The binder covers a surface made largely of loops on its target, a flavodoxin domain-containing protein from an unclassified Exiguobacterium. Two binder helices lie across this patch, which mixes hydrophobic, polar and charged side chains.

Target sequence: MHIHLIYASLSGNTERMADFIEEALVEGGCTVDRINISYEKDYLDALHGDSNIIFGTYTWGDGALPTETRSFLKDLFAIDVKGHVAIFGTGEKQFKHYCRAIRESAYHFEKNGWEVHEWKLQIEQRPKDSEVKDIKQWTNNMIGDLSNDKSN

Starting binder: NSELEKKLKEAREEFKEFFKELRKILSELSYEEFEAAEHDKFAEIFKKLVKEMPGYSPHELYQKLMKIFLEFYKEVIEEWEEAQ

All structures and changes in binding described here are computed, not measured. Each variant is compared with the parent sequence, the best design up to that point. Mutations are always in the binder, and because they come in groups, individual contributions can only be inferred.

## Variant 1

Binder Phe46 and Tyr62 touch target Leu10, while Tyr62 and, faintly, Pro58 meet target Ser11. Does F46H+P58R+Y62F improve recognition of the target?

Yes, predicted recognition improves, and this becomes the parent sequence. Arg58 forms a salt bridge with target Glu15 and rests against Tyr39, Phe62 adds target Trp60 and Glu92, and His46 retains Leu10. The charge pair and broader packing may both help.

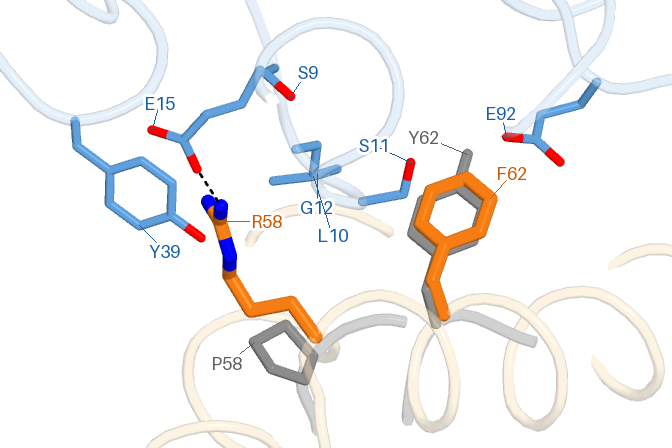
Y62F and P58R near target Leu10, Glu15 and Tyr39, with old side chains gray, new ones orange and target residues blue. Only one of the repeated predictions is pictured each time, with dashes for its possible hydrogen bonds; only those that persist from model to model count as bonds in the text.

## Variant 2

Binder Glu38 grazes target Trp60, and binder Glu81 sits near the similarly charged target Asp62. Does E38T+E81K improve or worsen binding?

It improves predicted binding, and both mutations carry forward. Thr38 hydrogen-bonds to Trp60, and Lys81 pairs with Asp62, plausibly turning repulsion into attraction.

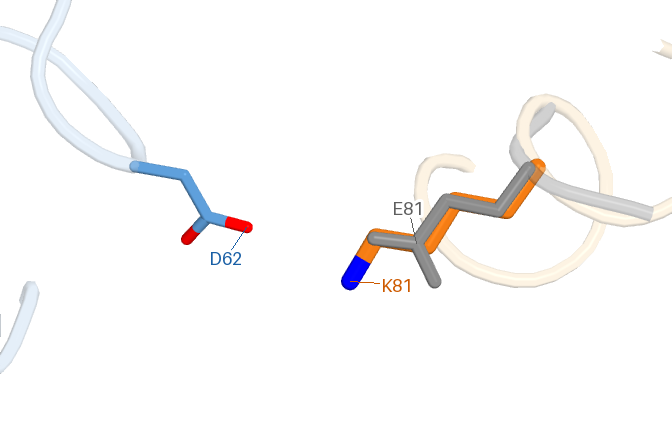
E81K beside target Asp62.

## Variant 3

Binder Lys47 touches target Leu10 and Tyr39 and hydrogen-bonds to the Ser38 backbone. Binder Phe62 covers target Leu10, Ser11 and Glu92, and binder Tyr73 meets target Phe95. What is the call on K47M+F62H+Y73Q: keep, cut or indifferent?

Cut; predicted binding worsens. Met47 cannot make the Ser38 bond, His62 loses Glu92, and Gln73 hardly reaches Phe95. Any of these losses could contribute.

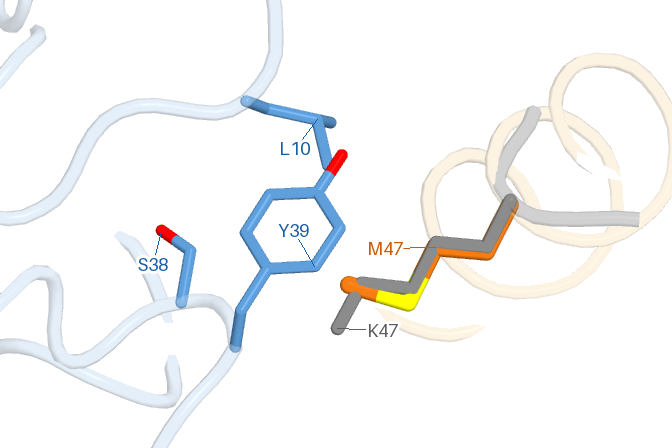
K47M with target Leu10, Ser38 and Tyr39.

## Variant 4

Binder Ala36 brushes target Thr67, binder Asp40 hydrogen-bonds to it, and Phe62 lies against target Leu10, Ser11 and Glu92. Does A36S+D40Q+F62T confer better recognition?

No, modelled recognition worsens sharply. Ser36 and Gln40 only skim Thr67, and Thr62 keeps just Ser11. Losing both a hydrogen bond and the ring's packing probably explains the drop.

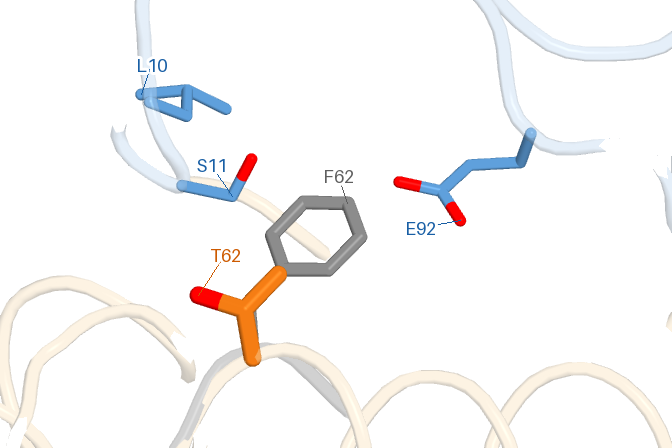
F62T with target Leu10, Ser11 and Glu92.

## Variant 5

Binder Met66 contacts target Trp60 and Phe95, binder Ile77 touches target Asp62, and binder Lys67 has no stable partner. Can you tell whether M66F+K67R+I77K improves or worsens binding?

Neither; the prediction looks neutral, and the parent sequence stays. Phe66 adds target Glu92 and Gln94, Lys77 pairs with Asp62, and Arg67 remains free. Losses elsewhere, including binder Leu70 against Phe95, may offset the gains.

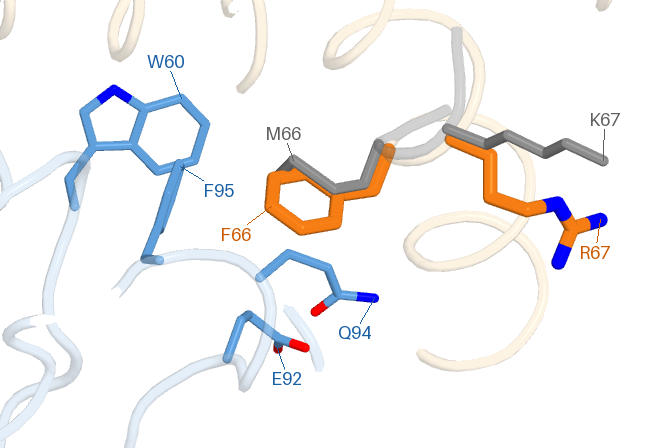
M66F and K67R, with target Trp60, Gln94 and Phe95.

## Variant 6

Binder His59 hydrogen-bonds to target Asn13 and, backbone to backbone, Ser11. Binder Gln63 bonds to target Gln94, and binder Phe69 touches target Trp60 and Phe95. Keep, cut or indifferent for H59Y+Q63M+F69W?

Indifferent; computed binding is flat, so none is retained. Tyr59 keeps the backbone bond and lies against target Ser11, Asn13 and Arg126, Met63 loses the Gln94 bond, and Trp69 keeps both partners. Added packing may balance lost hydrogen bonds.

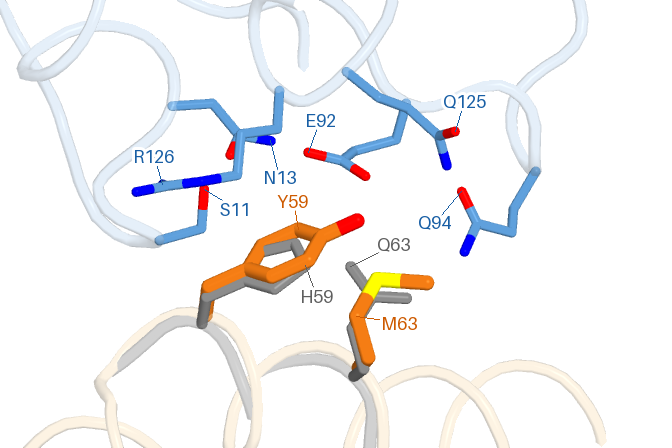
H59Y and Q63M near target Ser11, Asn13, Gln94 and Arg126.

## Variant 7

Binder Tyr31 touches target Ala64 and bonds to the Asp62 backbone, binder His59 bonds to target Ser11 and Asn13, and Met53, in a binder loop, makes no lasting contact. Does Y31E+M53F+H59N improve recognition?

Yes, recognition is predicted to improve, giving a new parent sequence. Glu31 forms a salt bridge with target Arg100, Asn59 preserves both bonds, and Phe53 stays off the interface. The charge pair is a plausible cause, though it is not tested alone.

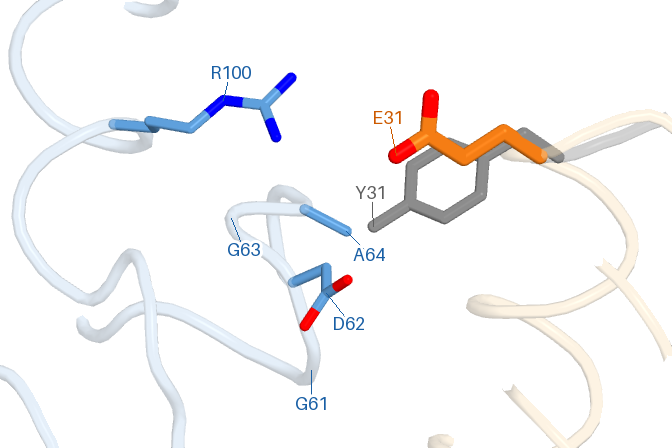
Y31E with target Asp62, Ala64 and Arg100.

## Variant 8

Binder Lys47 contacts target Leu10, Ser38 and Tyr39; Asn59 bonds to target Ser11 and Asn13; and Phe62 covers target Leu10, Ser11 and Glu92. Does K47Y+N59S+F62L help or hurt binding?

It hurts predicted binding greatly. Tyr47 retains only Tyr39, Ser59 loses Asn13, and Leu62 loses Glu92, suggesting a looser fit around the target's Leu10 loop.

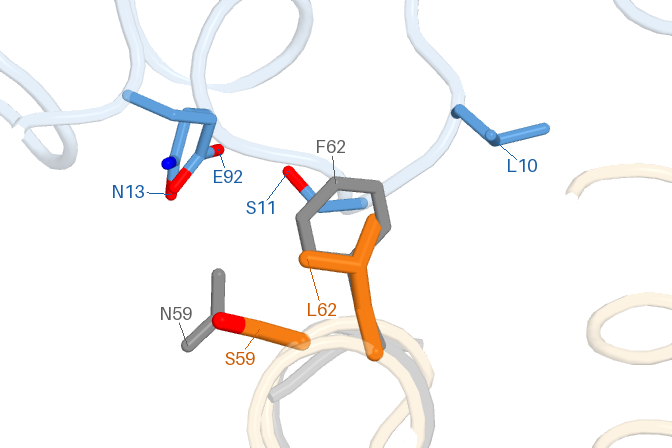
F62L and N59S with target Leu10, Ser11, Asn13 and Glu92.

## Variant 9

Binder Glu31 pairs with target Arg100. Binder Phe42 and Phe69 press against target Trp60, with Phe42 also reaching target Leu10. What is your call on E31V+F42L+F69E: keep, cut or indifferent?

Cut; expected binding is far worse. Val31 loses the salt bridge, Leu42 loses Leu10, and Glu69 scarcely meets Trp60. A carboxylate is probably a poor substitute for a ring beside this hydrophobic side chain.

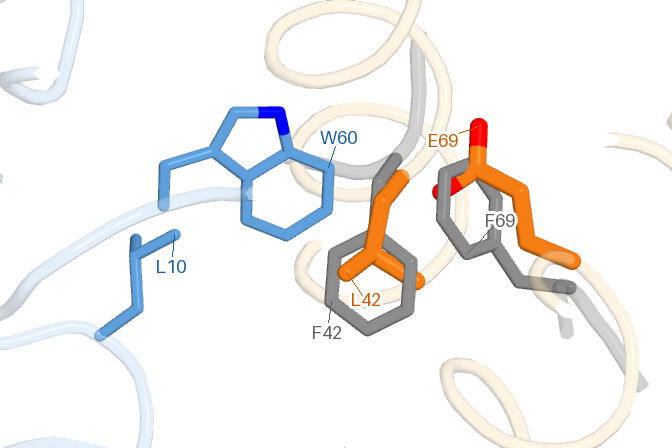
F42L and F69E with target Leu10 and Trp60.

## Variant 10

Binder Phe42, Met66 and Phe69 cluster around target Trp60, with Phe42 also on target Leu10 and Met66 on target Phe95. Does F42I+M66Q+F69Y confer improved recognition?

No, predicted recognition falls steeply. Ile42 and Tyr69 still touch Trp60, but Ile42 misses Leu10, and polar Gln66 leaves both target rings. Thinner hydrophobic cover is the likely cost.

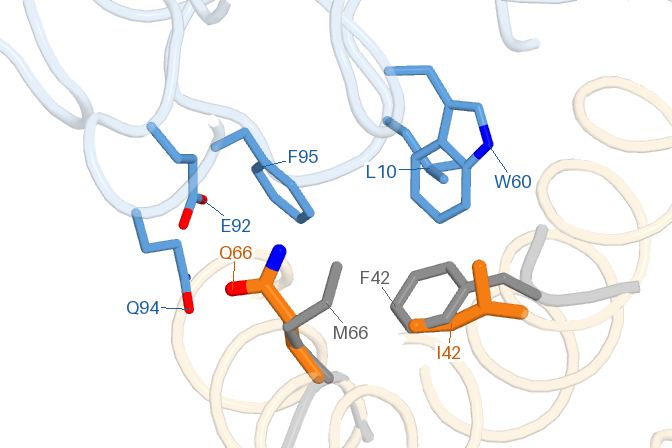
M66Q and F42I near target Leu10, Trp60 and Phe95.

## Variant 11

Binder Glu31 and Arg58 form salt bridges with target Arg100 and Glu15, respectively, while binder Glu35 bonds to target Trp60 and Asp62. Does E31H+E35Q+R58V improve or worsen binding?

Neither; modelled binding is about the same, and the parent sequence stands. Both bridges disappear, but His31 meets Asp62, Val58 meets target Ser11, and Gln35 keeps its backbone bond to Trp60. New hydrogen bonds from binder His46 and Tyr73 may compensate.

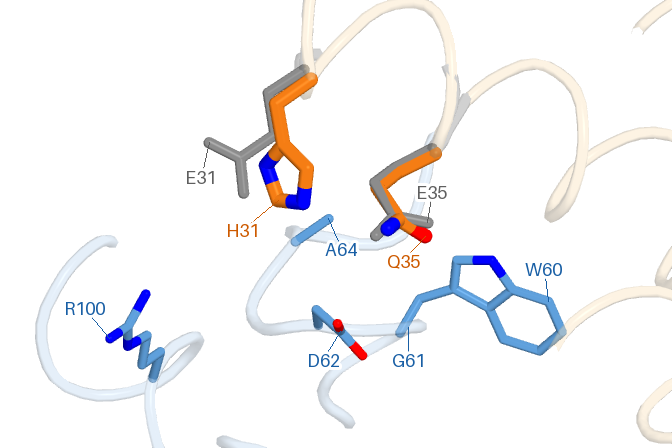
E35Q and E31H near target Trp60, Asp62 and Arg100.

## Variant 12

Binder His39 hydrogen-bonds to target Tyr58, Thr67 and Glu68. Binder Phe42 spans target Leu10 and Trp60, and binder Lys81 pairs with target Asp62. Keep, cut or indifferent for H39M+F42L+K81H?

Cut; computed binding is much weaker. Met39 preserves packing but none of those hydrogen bonds, Leu42 loses Leu10, and His81 loses the salt bridge. The missing polar network may matter, although all three mutations remove contacts.

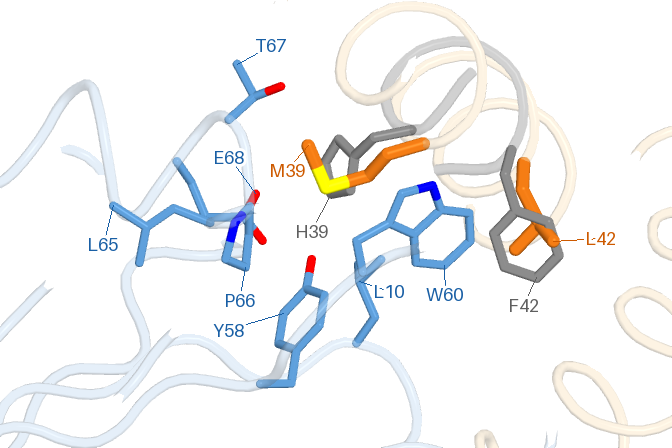
H39M and F42L with target Leu10, Tyr58, Trp60, Thr67 and Glu68.

## Variant 13

Besides its hydrogen bonds, binder His39 nestles against target Trp60, Pro66 and Thr67. Binder Phe62 covers target Leu10, Ser11 and Glu92. Does H39A+F62W improve recognition?

No, predicted recognition is far poorer. Ala39 retains only Trp60, whereas Trp62 keeps its partners and adds target Gln94. That points toward the loss of histidine as the cause.

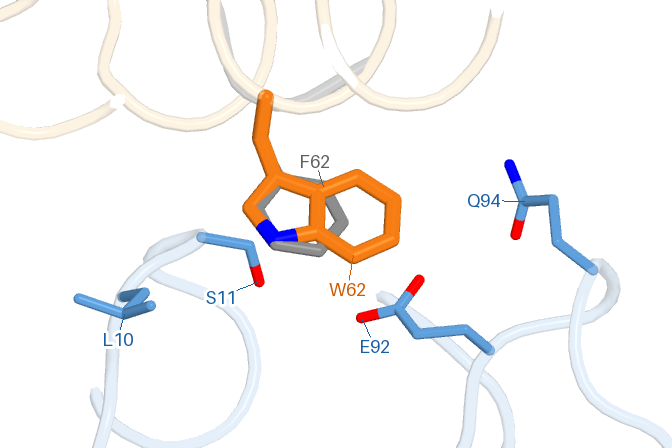
F62W with target Leu10, Ser11, Glu92 and Gln94.

## Variant 14

Binder Ala43 and Lys47 both touch target Leu10, and Lys47 also engages target Ser38 and Tyr39. Can you tell whether A43E+K47R improves or worsens binding?

It worsens predicted binding. Glu43 still touches Leu10 but brings negative charge near target Glu68, while Arg47 keeps Ser38 and Tyr39 but loses Leu10. Repulsion and reduced packing could each contribute.

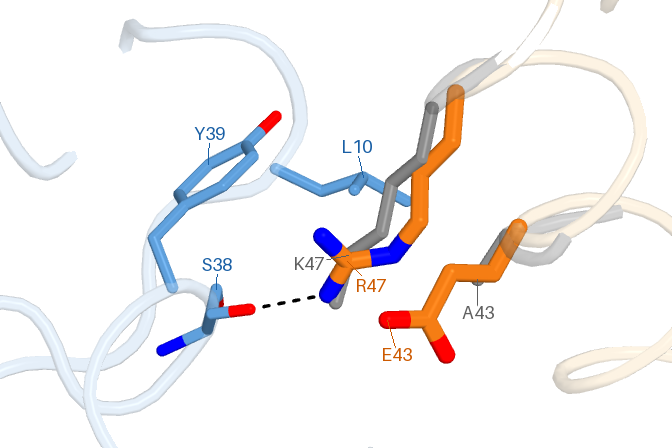
K47R and A43E with target Leu10, Ser38 and Tyr39.

## Variant 15

Binder Phe62 rests on target Leu10, Ser11 and Glu92, and binder Tyr73 on target Gly61 and Phe95. What is the call on F62W+Y73R: keep, cut or indifferent?

Indifferent; predicted binding is flat, and neither mutation carries forward. Trp62 keeps the same partners, suggesting that a larger ring fits. Arg73 gains a salt bridge to target Asp62 as binder Lys81 loses its own, perhaps an even trade.

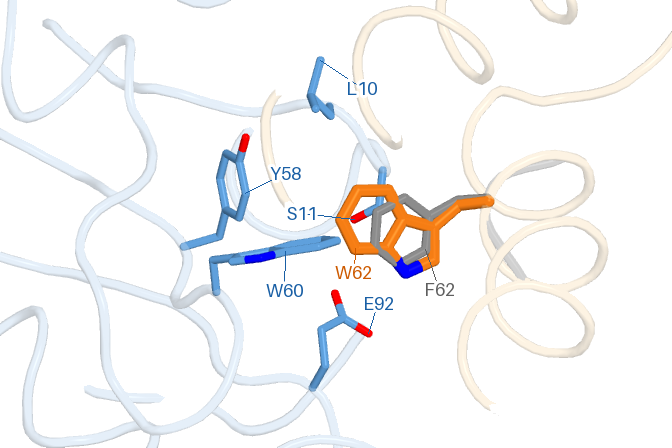
F62W near target Leu10, Ser11, Trp60 and Glu92.

## Variant 16

Binder His39 bonds to target Tyr58, Thr67 and Glu68, and binder Asp40 also bonds to Thr67. Binder Lys47 contacts target Leu10, Ser38 and Tyr39. Does H39F+D40E+K47T confer better recognition?

No, modelled recognition worsens greatly. Phe39 packs widely but makes no hydrogen bonds, Glu40 only brushes Thr67, and Thr47 loses steady contact. Extra packing apparently cannot replace these interactions.

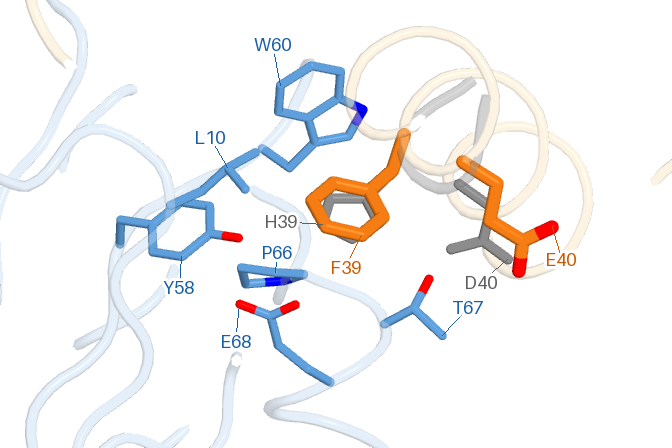
H39F and D40E near target Tyr58, Trp60, Thr67 and Glu68.

## What the target wants

The best design overall is variant 7, which carries Y31E+E38T+F46H+M53F+P58R+H59N+Y62F+E81K. It is predicted to bind far better than the starting binder, with a confidently modelled interface.

Final sequence: NSELEKKLKEAREEFKEFFKELRKILSELSEEEFEAATHDKFAEIHKKLVKEFPGYSRNELFQKLMKIFLEFYKEVIEEWKEAQ

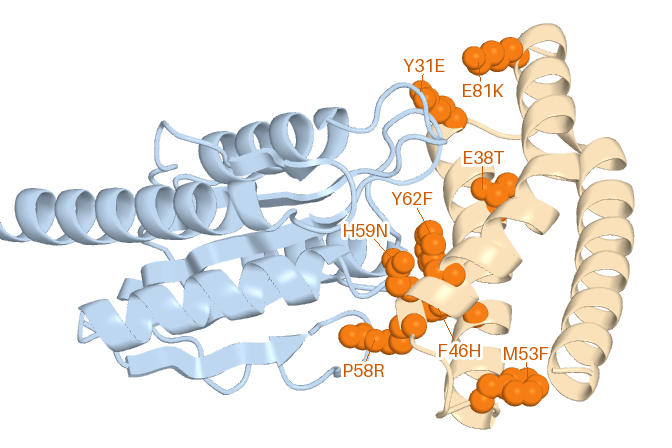
The final complex, with the target pale blue, the binder pale orange and side chains that differ from the start as orange spheres.

The predictions favor hydrophobic cover over target Leu10, Trp60 and Phe95, supplied by binder Phe42, a large nonpolar residue at 66, and phenylalanine or tryptophan at 62 and 69. They also favor keeping the hydrogen bonds of binder His39, Asp40 and Lys47. Every variant altering one of these three fares worse, though always alongside other mutations.

Around that core, they favor complementary charges: binder Glu31, Arg58 and Lys81 opposite target Arg100, Glu15 and Asp62, with the first two apparently replaceable when other contacts form. Binder Thr38 adds a hydrogen bond to target Trp60. The predictions argue against nonpolar replacements at binder position 39, smaller side chains at 42 or 62, a polar one at 66, and acidic ones at 43, 69 or 81.